# Antibody substitutions against copper-binding protein

Target, copper-binding protein: MINTIQAHVIGASRYSMDNGVKGAKVTIMQPSAQDNENQLGNQVSTMSAPYEILDQLHAFAPHMPCPLELDIEFRASGGKATMHVLAARKPSATGGQQQPASNGDKK

Starting antibody Fv, numbered sequentially along each chain: VH: QVQLVQSGAEVKKTGSSVKVSCKASGYFSDILVFHWVRQAPGQALEWMGHFFIFFNQPKYNDKFKGRVTLTVDRSMSTAYMELSSLRSEDTAMYYCKTYLLNRDYWGQGTMVTVSS VL: DIVMTQSPDSLAVSLGERATINCKSSQSLYYPKKKKNLLTWYQQKPGQPPKLLIYWASTRASGVPDRFSGSGSGTDFTLTISSLQAEDVAVYYCQNDLNNTVTFGQGTKVEIK

A model of the two together, with the target as the first chain:
Amino acid sequence: MINTIQAHVIGASRYSMDNGVKGAKVTIMQPSAQDNENQLGNQVSTMSAPYEILDQLHAFAPHMPCPLELDIEFRASGGKATMHVLAARKPSATGGQQQPASNGDKK
Amino acid sequence: QVQLVQSGAEVKKTGSSVKVSCKASGYFSDILVFHWVRQAPGQALEWMGHFFIFFNQPKYNDKFKGRVTLTVDRSMSTAYMELSSLRSEDTAMYYCKTYLLNRDYWGQGTMVTVSS
Amino acid sequence: DIVMTQSPDSLAVSLGERATINCKSSQSLYYPKKKKNLLTWYQQKPGQPPKLLIYWASTRASGVPDRFSGSGSGTDFTLTISSLQAEDVAVYYCQNDLNNTVTFGQGTKVEIK
């Protein structure tokens, strides 16, 4: 299942190993959960992505950290579910929302 | 494996609200996305919205025009769906579901009956 | 929003014969990054929650018998039951999952003739 979400992207990096293994990482930030007394401010998370994700992110680099619309997929890794960024794009009509949806999440 | 157990059937009057709970067991983590789907008697399935726990992000079907509120209580491993300003056409079976690693997990359903 | 239209509304098929259910979407469900169509099929038996049959238009979910198959692309999709069995009496729903805006078809009731 692919989920489309909005997140503040801080940056991304990619790697290419001598054995031909390639990939990327996309780093986001989000406010600490209010019900978590052991966190303050913003939390940083890193998600895996294909090597080519930087081609989609290049246009946004001068504006980072910025809100982007991300397509997220879950993948099994070492028996655990992990998040993988498939695509990134400019947010549609309005910024990311953590409130009841209206027509503001235009696709 | 995830097991979803929903709260019991409800009988409500028009204009009131209902809050259905969906308790997860066997597995609960921030990467879960809880969907809410309802079905009026003899009718098609209708998606109401979802809540992506990691991003603390609800998304709603615009049909409900802000009448639906989705929340999660992490300490209780429980998702909630609240539907306000109830109408007779809101009489339906309400399901919670989640999807994890190519498997689909559904609650048993909660019947909500709305009468005047 | 994407409108999902199923045909027929109901279908009566003799045991062991082929049942064919069509689903049409108002927009393409193709997702280029996966090279897949984001179309899901559910089976719902009376008094039960829906059960996942097919995802990505043609991939059978775990534990689903080989007699169930999905095909199609873009806006036109088909669920086929190659040899109907008594336990396959149910309502079948197609669902889009494109851009995380979920809509269902109206359902197709399959009965034994």
């Amino acid at each position: 299942m692919i989920n489309t979400i909005q997140a503040h992207v801080i940056g991304a990096s990619r790697y290419s190993m001598d054995n031909g293994v390639k990939g990327a990482k996309v780093t986001i930030m989000q406010p600490s959960a209010q019900d978590n007394e052991n966190q303050l401010g913003n939390q940083v998370s890193t998600m895996s992505a294909p090597y080519e994700i930087l081609d989609q992110l290049h246009a946004f680099a001068p504006h980072m950290p910025c809100p982007l619309e991300l397509d997220i997929e879950f993948r099994a890794s070492g028996g655990k579910a992990t998040m993988h960024v498939l695509a990134a794009r400019k947010p549609s009509a309005t910024g990311g929302q953590q409130q009841p949806a209206s027509n503001g999440d235009k696709k | 494996q995830v097991q979803l157990v929903q709260s019991g059937a409800e009988v409500k009057k028009t204009g009131s609200s209902v809050k259905v709970s969906c308790k997860a067991s066997g597995y609960f983590s921030d990467i879960l996305v809880f969907h809410w789907v309802r079905q009026a008697p003899g009718q098609a399935l209708e998606w109401m919205g979802h809540f992506f726990i990691f991003f603390n992000q609800p998304k709603y079907n615009d049909k409900f025009k802000g009448r639906v509120t989705l929340t999660v209580d992490r300490s209780m491993s429980t998702a909630y769906m609240e539907l306000s300003s109830l109408r007779s056409e809101d009489t339906a079976m309400y399901y919670c579901k989640t999807y994890l690693l190519n498997r689909d997990y559904w609650g048993q359903g909660t019947m909500v009956t709305v009468s005047s | 929003d994407i409108v999902m239209t199923q045909s027929p509304d109901s279908l009566a098929v003799s045991l062991g014969e082929r049942a064919t259910i069509n689903c049409k979407s108002s927009q393409s469900l193709y997702y280029p990054k996966k090279k897949k169509n984001l179309l899901t099929w559910y089976q719902q038996k009376p008094g039960q929650p829906p059960k996942l049959l097919i995802y990505w238009a043609s991939t059978r979910a775990s534990g689903v018998p080989d007699r169930f198959s999905g095909s199609g692309s873009g806006t036109d999709f088909t669920l086929t039951i190659s040899s109907l069995q008594a336990e396959d009496v149910a309502v079948y729903y197609c669902q889009n999952d494109l851009n995380n805006t979920v809509t269902f078809g109206q359902g197709t009731k399959v009965e034994i003739k």

All structures and binding effects described here were predicted, not measured.

## CDR-H2 and CDR-L1

The first variant changed VH phenylalanine 52 to threonine and VH phenylalanine 54 to glutamine. It scored below the reference, the best design so far, here the starting antibody. As the pose shifted, VH position 52 kept the target's Ile5 but lost Asn3 and Phe74, while VH position 54 kept its backbone hydrogen bond to target Gln30 but lost packing there and on Ser45. The polar replacements probably covered this largely hydrophobic surface less well.

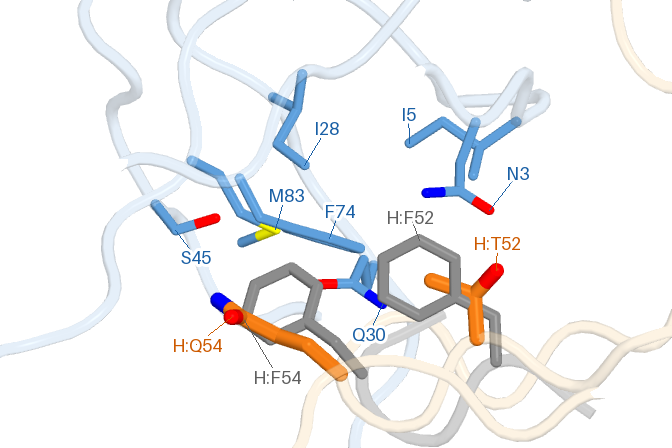
VH Phe52 to threonine and Phe54 to glutamine near target Ile5, Gln30 and Phe74, with old side chains gray, new ones orange and target residues blue. Here and below, any dashes link polar atoms that lie close in one sampled model; the text follows the consensus of the predictions, so the two can differ.

Changing VH proline 58 to alanine and VL tyrosine 31 to lysine was strongly disfavored by the calculation. No reliable pose emerged. VH Pro58 had rested on target Gln99, and VL Tyr31 had packed against target Ile2 and Asp71, hydrogen bonding to the latter. A positive charge evidently did not suffice beside that aspartate.

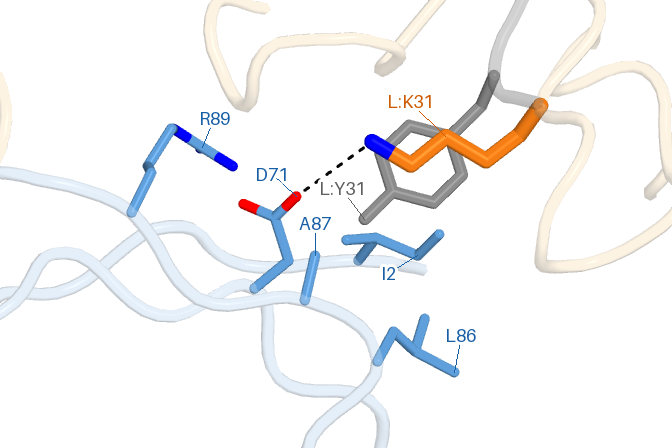
VL Tyr31 to lysine near target Ile2 and Asp71.

VL tyrosine 31 to serine, with VL leucine 38 to proline, scored far below the reference. The complex could not be modelled confidently. Both original residues had covered target Ile2. Serine retained a hydroxyl but lacked tyrosine's reach, and proline may have distorted the backbone.

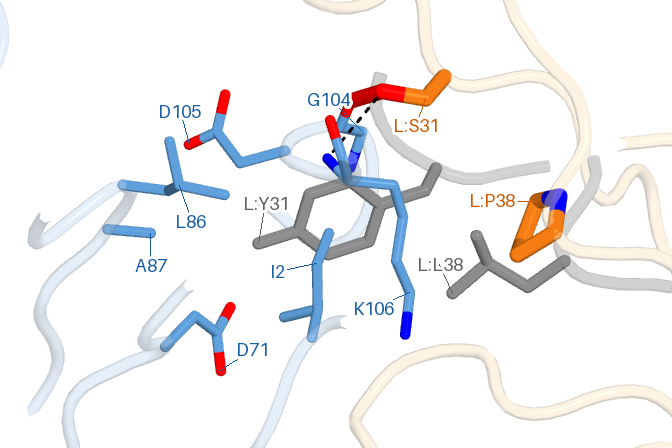
VL Tyr31 to serine and Leu38 to proline near target Ile2 and Asp71.

The calculation disfavored VH phenylalanine 55 to tryptophan combined with VH tyrosine 99 to valine. The larger ring retained the target's Ile5, Ile28 and Met83 and added Met47 and Ile72, but VH Val99 lost tyrosine's packing on target Met1. That loss or the accompanying shift in pose may have outweighed the gain.

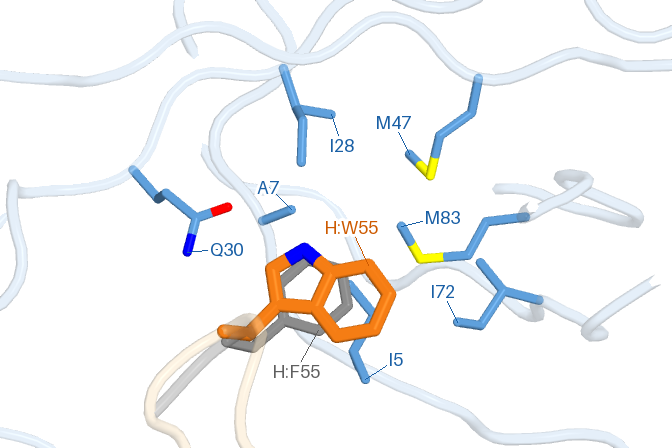
VH Phe55 to tryptophan near target Ile5, Ile28, Met47, Ile72 and Met83.

A variant with VL tyrosine 31 to valine and VL asparagine 100 to arginine scored far below the reference. Its placement was uncertain. Valine could not hydrogen bond to target Asp71 as tyrosine had, and arginine may have been too long where asparagine had packed on target Thr4.

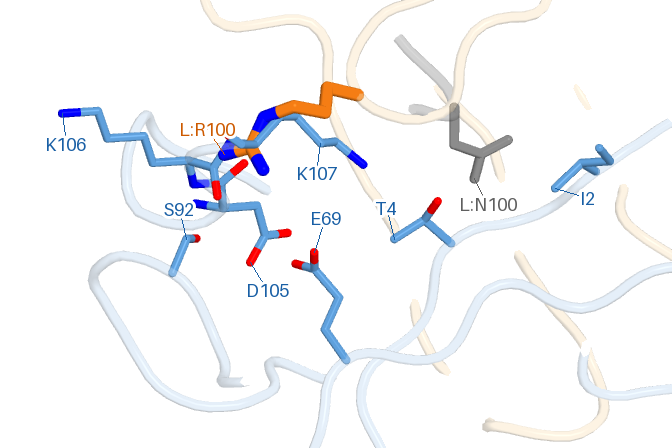
VL Asn100 to arginine, laid onto the earlier design's pose, near target Ile2 and Thr4.

VL lysine 33 to serine and VL lysine 34 to glutamate were together disfavored. The serine lost target Ala87 and only grazed Leu86. VL Lys34 had formed a salt bridge with target Glu73 while lying near Arg75; glutamate instead paired with Arg75 and faced the like charge of Glu73. Reversing the charge thus exchanged partners without removing repulsion.

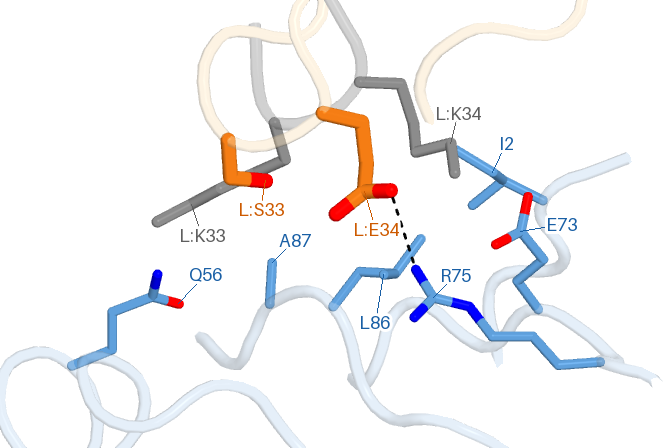
VL Lys33 to serine and Lys34 to glutamate near target Glu73, Arg75, Leu86 and Ala87.

## The CDR3 loops and their neighbors

Three substitutions, VH phenylalanine 55 to leucine, VH leucine 101 to isoleucine and VL asparagine 100 to histidine, jointly scored below the reference. VH Leu55 gained a backbone hydrogen bond to target Gln30 but lost Ile28 and Met83. VH Ile101 traded target Ala81 for Phe74 and Arg75, while VL His100 stayed on target Thr4. In the shifted pose, VH Gln57 also lost its hydrogen bond to the target's Gln6 backbone, so several losses could have contributed.

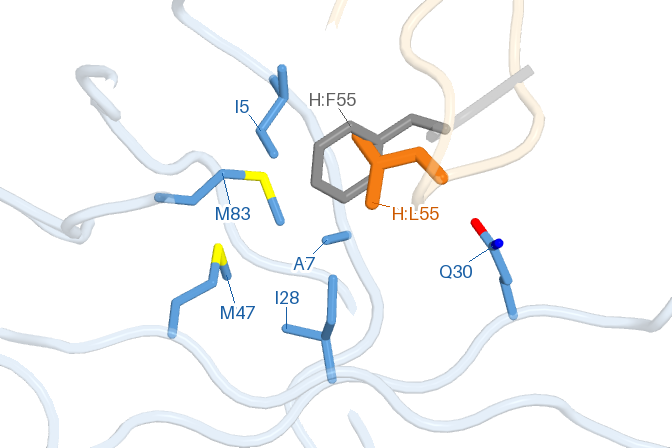
VH Phe55 to leucine near target Ile5, Ile28, Gln30 and Met83.

The calculation strongly disfavored VH phenylalanine 52 to leucine with VL tyrosine 31 to arginine and VL asparagine 100 to serine. It found no dependable pose. The original residues had contacted the target from Ile2 through Ile5, as well as Asp71 and Phe74, so the combination altered a broad area.

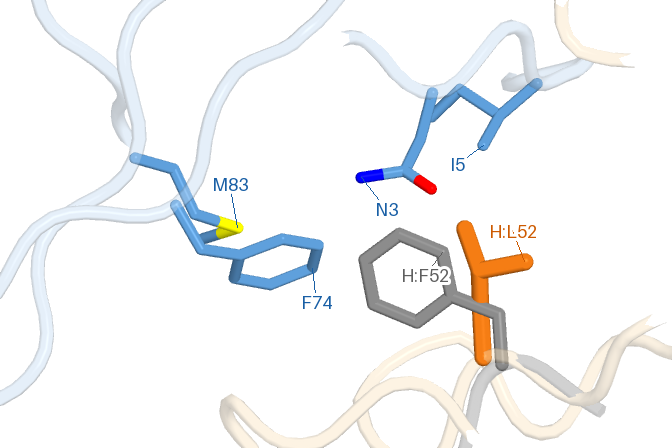
VH Phe52 to leucine near target Asn3, Ile5 and Phe74.

VH phenylalanine 52 to glycine, paired with VL aspartate 97 to tryptophan, scored below the reference. Tryptophan packed on target Met1 and Ile2, which aspartate had only brushed, but glycine had no side chain to cover Asn3, Ile5 and Phe74. The pose moved and VL Leu38 left target Ile2. The new packing apparently did not repay these losses.

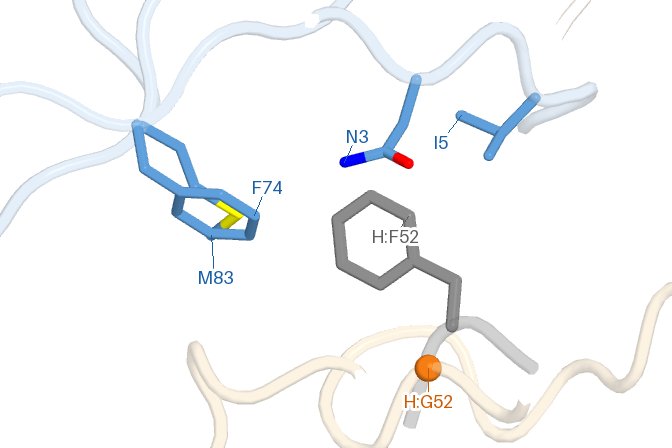
VH Phe52 to glycine near target Asn3, Ile5 and Phe74.

Combining VH phenylalanine 54 to methionine, VL tyrosine 31 to phenylalanine and VL asparagine 100 to proline was strongly disfavored. The model gave no trustworthy interface. VL Phe31 lacked only the hydroxyl, suggesting that the hydrogen bond to target Asp71 mattered, although the other substitutions could also have been responsible.

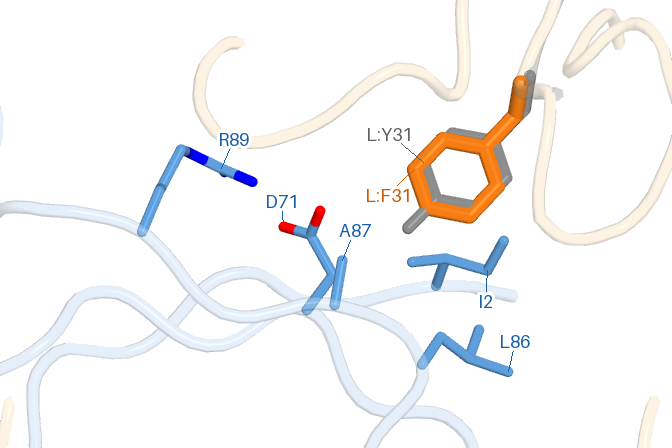
VL Tyr31 to phenylalanine near target Ile2 and Asp71.

With VL tyrosine 31 to arginine and VL aspartate 97 to alanine, the design scored far below the reference. The pose was unresolved. Since VL Asp97 had made only glancing contact with the target, losing the tyrosine was the likelier cause.

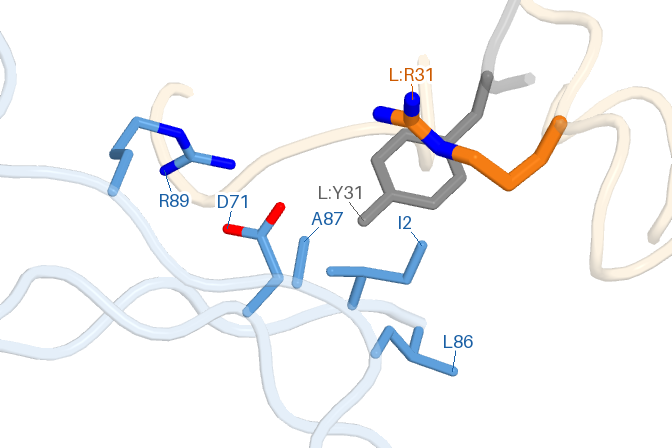
VL Tyr31 to arginine near target Ile2 and Asp71.

VH phenylalanine 52 to tyrosine, alongside VL tyrosine 31 to arginine, was strongly disfavored. Again no pose was convincing, so the added hydroxyl near target Ile5 and Phe74 could not be judged. Every variant replacing VL Tyr31 had behaved this way, though none had changed it alone.

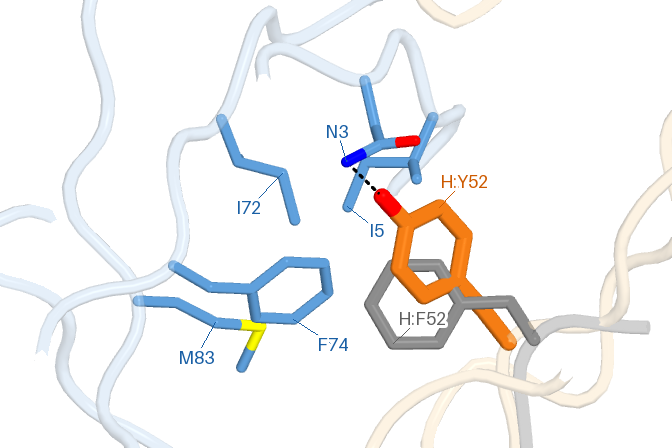
VH Phe52 to tyrosine near target Asn3, Ile5 and Phe74.

## Around target Phe74, Ala81 and Leu86

VH isoleucine 31 to lysine, together with VH phenylalanine 52 to isoleucine, was favored by the calculation and became the reference. In an adjusted pose, lysine kept the target's Phe74 and Ala81 and reached Met83, plausibly using its long hydrocarbon stem. VH Ile52 gave up target Phe74 but retained Asn3 and Ile5, showing that a ring was not essential there.

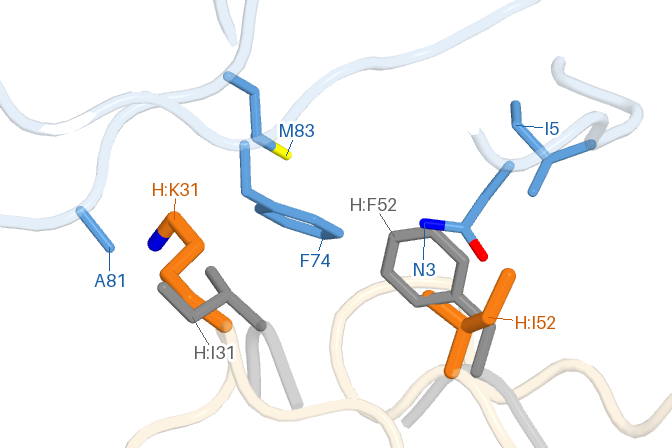
VH Ile31 to lysine and Phe52 to isoleucine near target Ile5, Phe74, Ala81 and Met83.

VH leucine 100 to phenylalanine and VL lysine 33 to tyrosine scored above the new reference and were carried forward. The pose shifted, and phenylalanine packed on target Ala81, whereas leucine had made no lasting contact. The lysine had by then only skimmed target Gln56 and Leu86; tyrosine packed on both and on Ala87. Either ring could have helped by covering more surface.

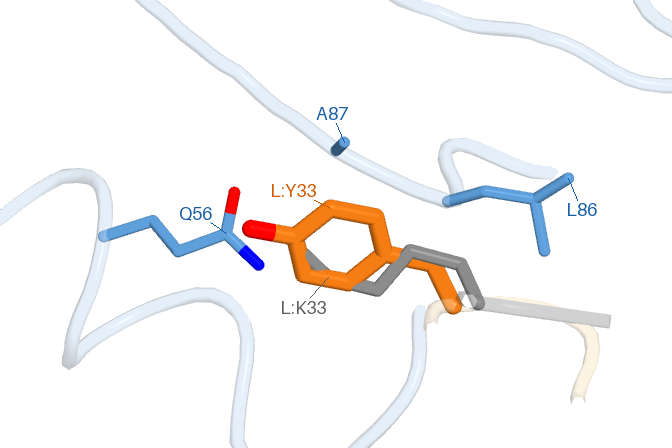
VL Lys33 to tyrosine near target Gln56, Leu86 and Ala87.

## The target's chain ends

VH tyrosine 99 to tryptophan, with VL leucine 98 to tyrosine, scored about level with the reference and was not kept. Tryptophan still packed on target Met1 but lacked the hydrogen bond that tyrosine had been making to its backbone. Neither residue at VL position 98 engaged the target steadily.

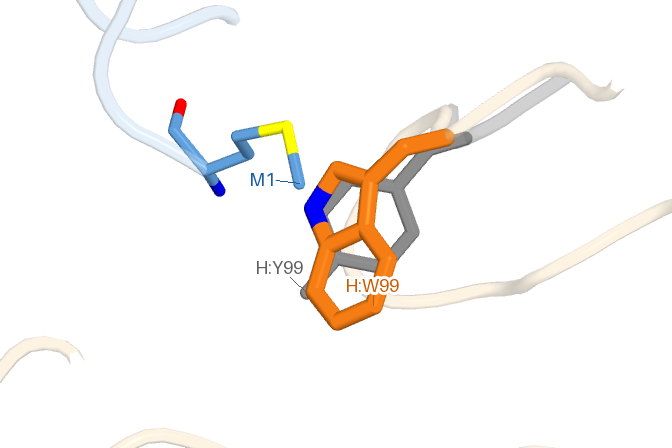
VH Tyr99 to tryptophan near target Met1.

The calculation disfavored VH glutamine 57 to tyrosine paired with VL asparagine 99 to glutamine. The tyrosine kept target Ile5 and exchanged Gln98 for Gln99, but lost the hydrogen bond to the Gln6 backbone. VL position 99 stayed out of steady contact, making that lost bond a plausible cause.

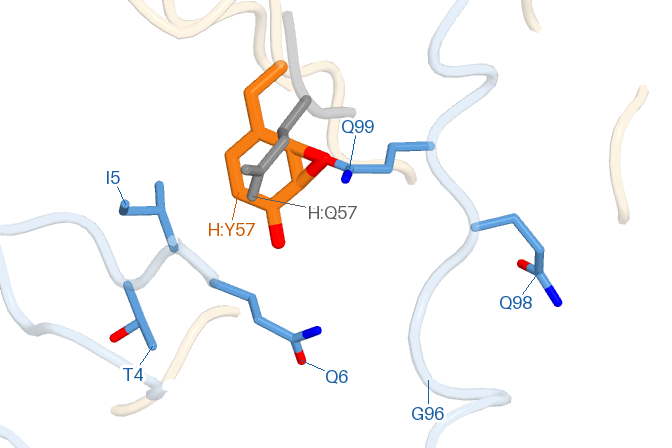
VH Gln57 to tyrosine near target Ile5, Gln6, Gln98 and Gln99.

VH proline 58 to threonine, with VL leucine 98 to tyrosine, scored above the reference and replaced it. The proline no longer contacted the target consistently, and threonine merely brushed its Gly96, Gln97 and Gln99. VL Tyr98 again had no stable partner. These contacts did not explain the improvement.

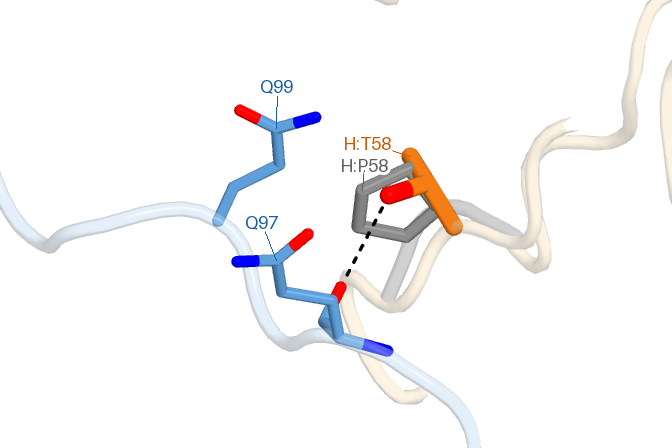
VH Pro58 to threonine near target Gln97 and Gln99.

VH leucine 32 to methionine, VH isoleucine 53 to valine and VL tyrosine 55 to leucine were favored together and retained. Neither VH position held the target before or after, and VL Leu55, in the framework, only began to graze target Met1. However, the pose shifted and VH Leu101 gained packing on target Gly79, Lys80 and Ala81, suggesting an indirect benefit.

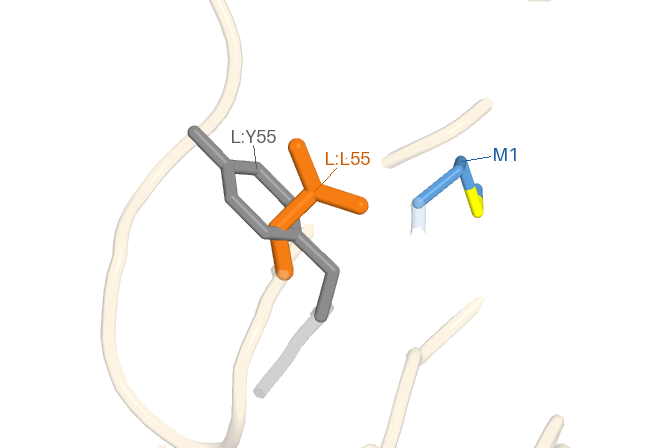
VL Tyr55 to leucine near target Met1.

## The interface as a whole

That last variant was the best overall, scoring far above the starting antibody with a confidently predicted interface. It carried VH Lys31, Met32, Ile52, Val53, Thr58 and Phe100, and VL Tyr33, Leu55 and Tyr98.

Final design: VH: QVQLVQSGAEVKKTGSSVKVSCKASGYFSDKMVFHWVRQAPGQALEWMGHFIVFFNQTKYNDKFKGRVTLTVDRSMSTAYMELSSLRSEDTAMYYCKTYFLNRDYWGQGTMVTVSS VL: DIVMTQSPDSLAVSLGERATINCKSSQSLYYPYKKKNLLTWYQQKPGQPPKLLILWASTRASGVPDRFSGSGSGTDFTLTISSLQAEDVAVYYCQNDYNNTVTFGQGTKVEIK

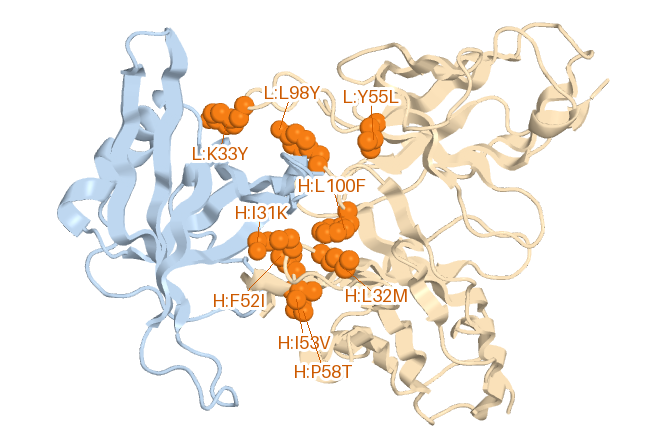
The final complex, with the target pale blue, the binder pale orange and side chains that differ from the start as orange spheres.

The predictions favored broad nonpolar coverage of the target's strands. VH Phe55 covered target Ile5, Ile28, Ile72 and Met83, with VH Phe54 beside it on Ser45 and Met83. A branched hydrophobe sufficed at VH position 52, which again touched target Phe74 in the final pose. The long VH Lys31 and hydrophobic VH Phe100 and Leu101 gathered around target Ala81. VL Tyr33 covered target Leu86 and Ala87, VL Leu38 covered Ile2, and VH Tyr99 covered Met1.

The favored designs also kept their polar links: VL Tyr31 to target Asp71, VL Lys34 to target Glu73, and VH Gln57 to the target's Gln6 backbone. VL Asn100 bonded to the target's Thr4 backbone in the final model.

Because substitutions always came in groups, individual preferences remained inferences. The predictions argued most strongly against replacing VL Tyr31. They also weighed against tiny or polar replacements at VH position 52, smaller side chains at VH positions 55 and 99, a bulky ring at VH position 57, and charge reversal at VL position 34.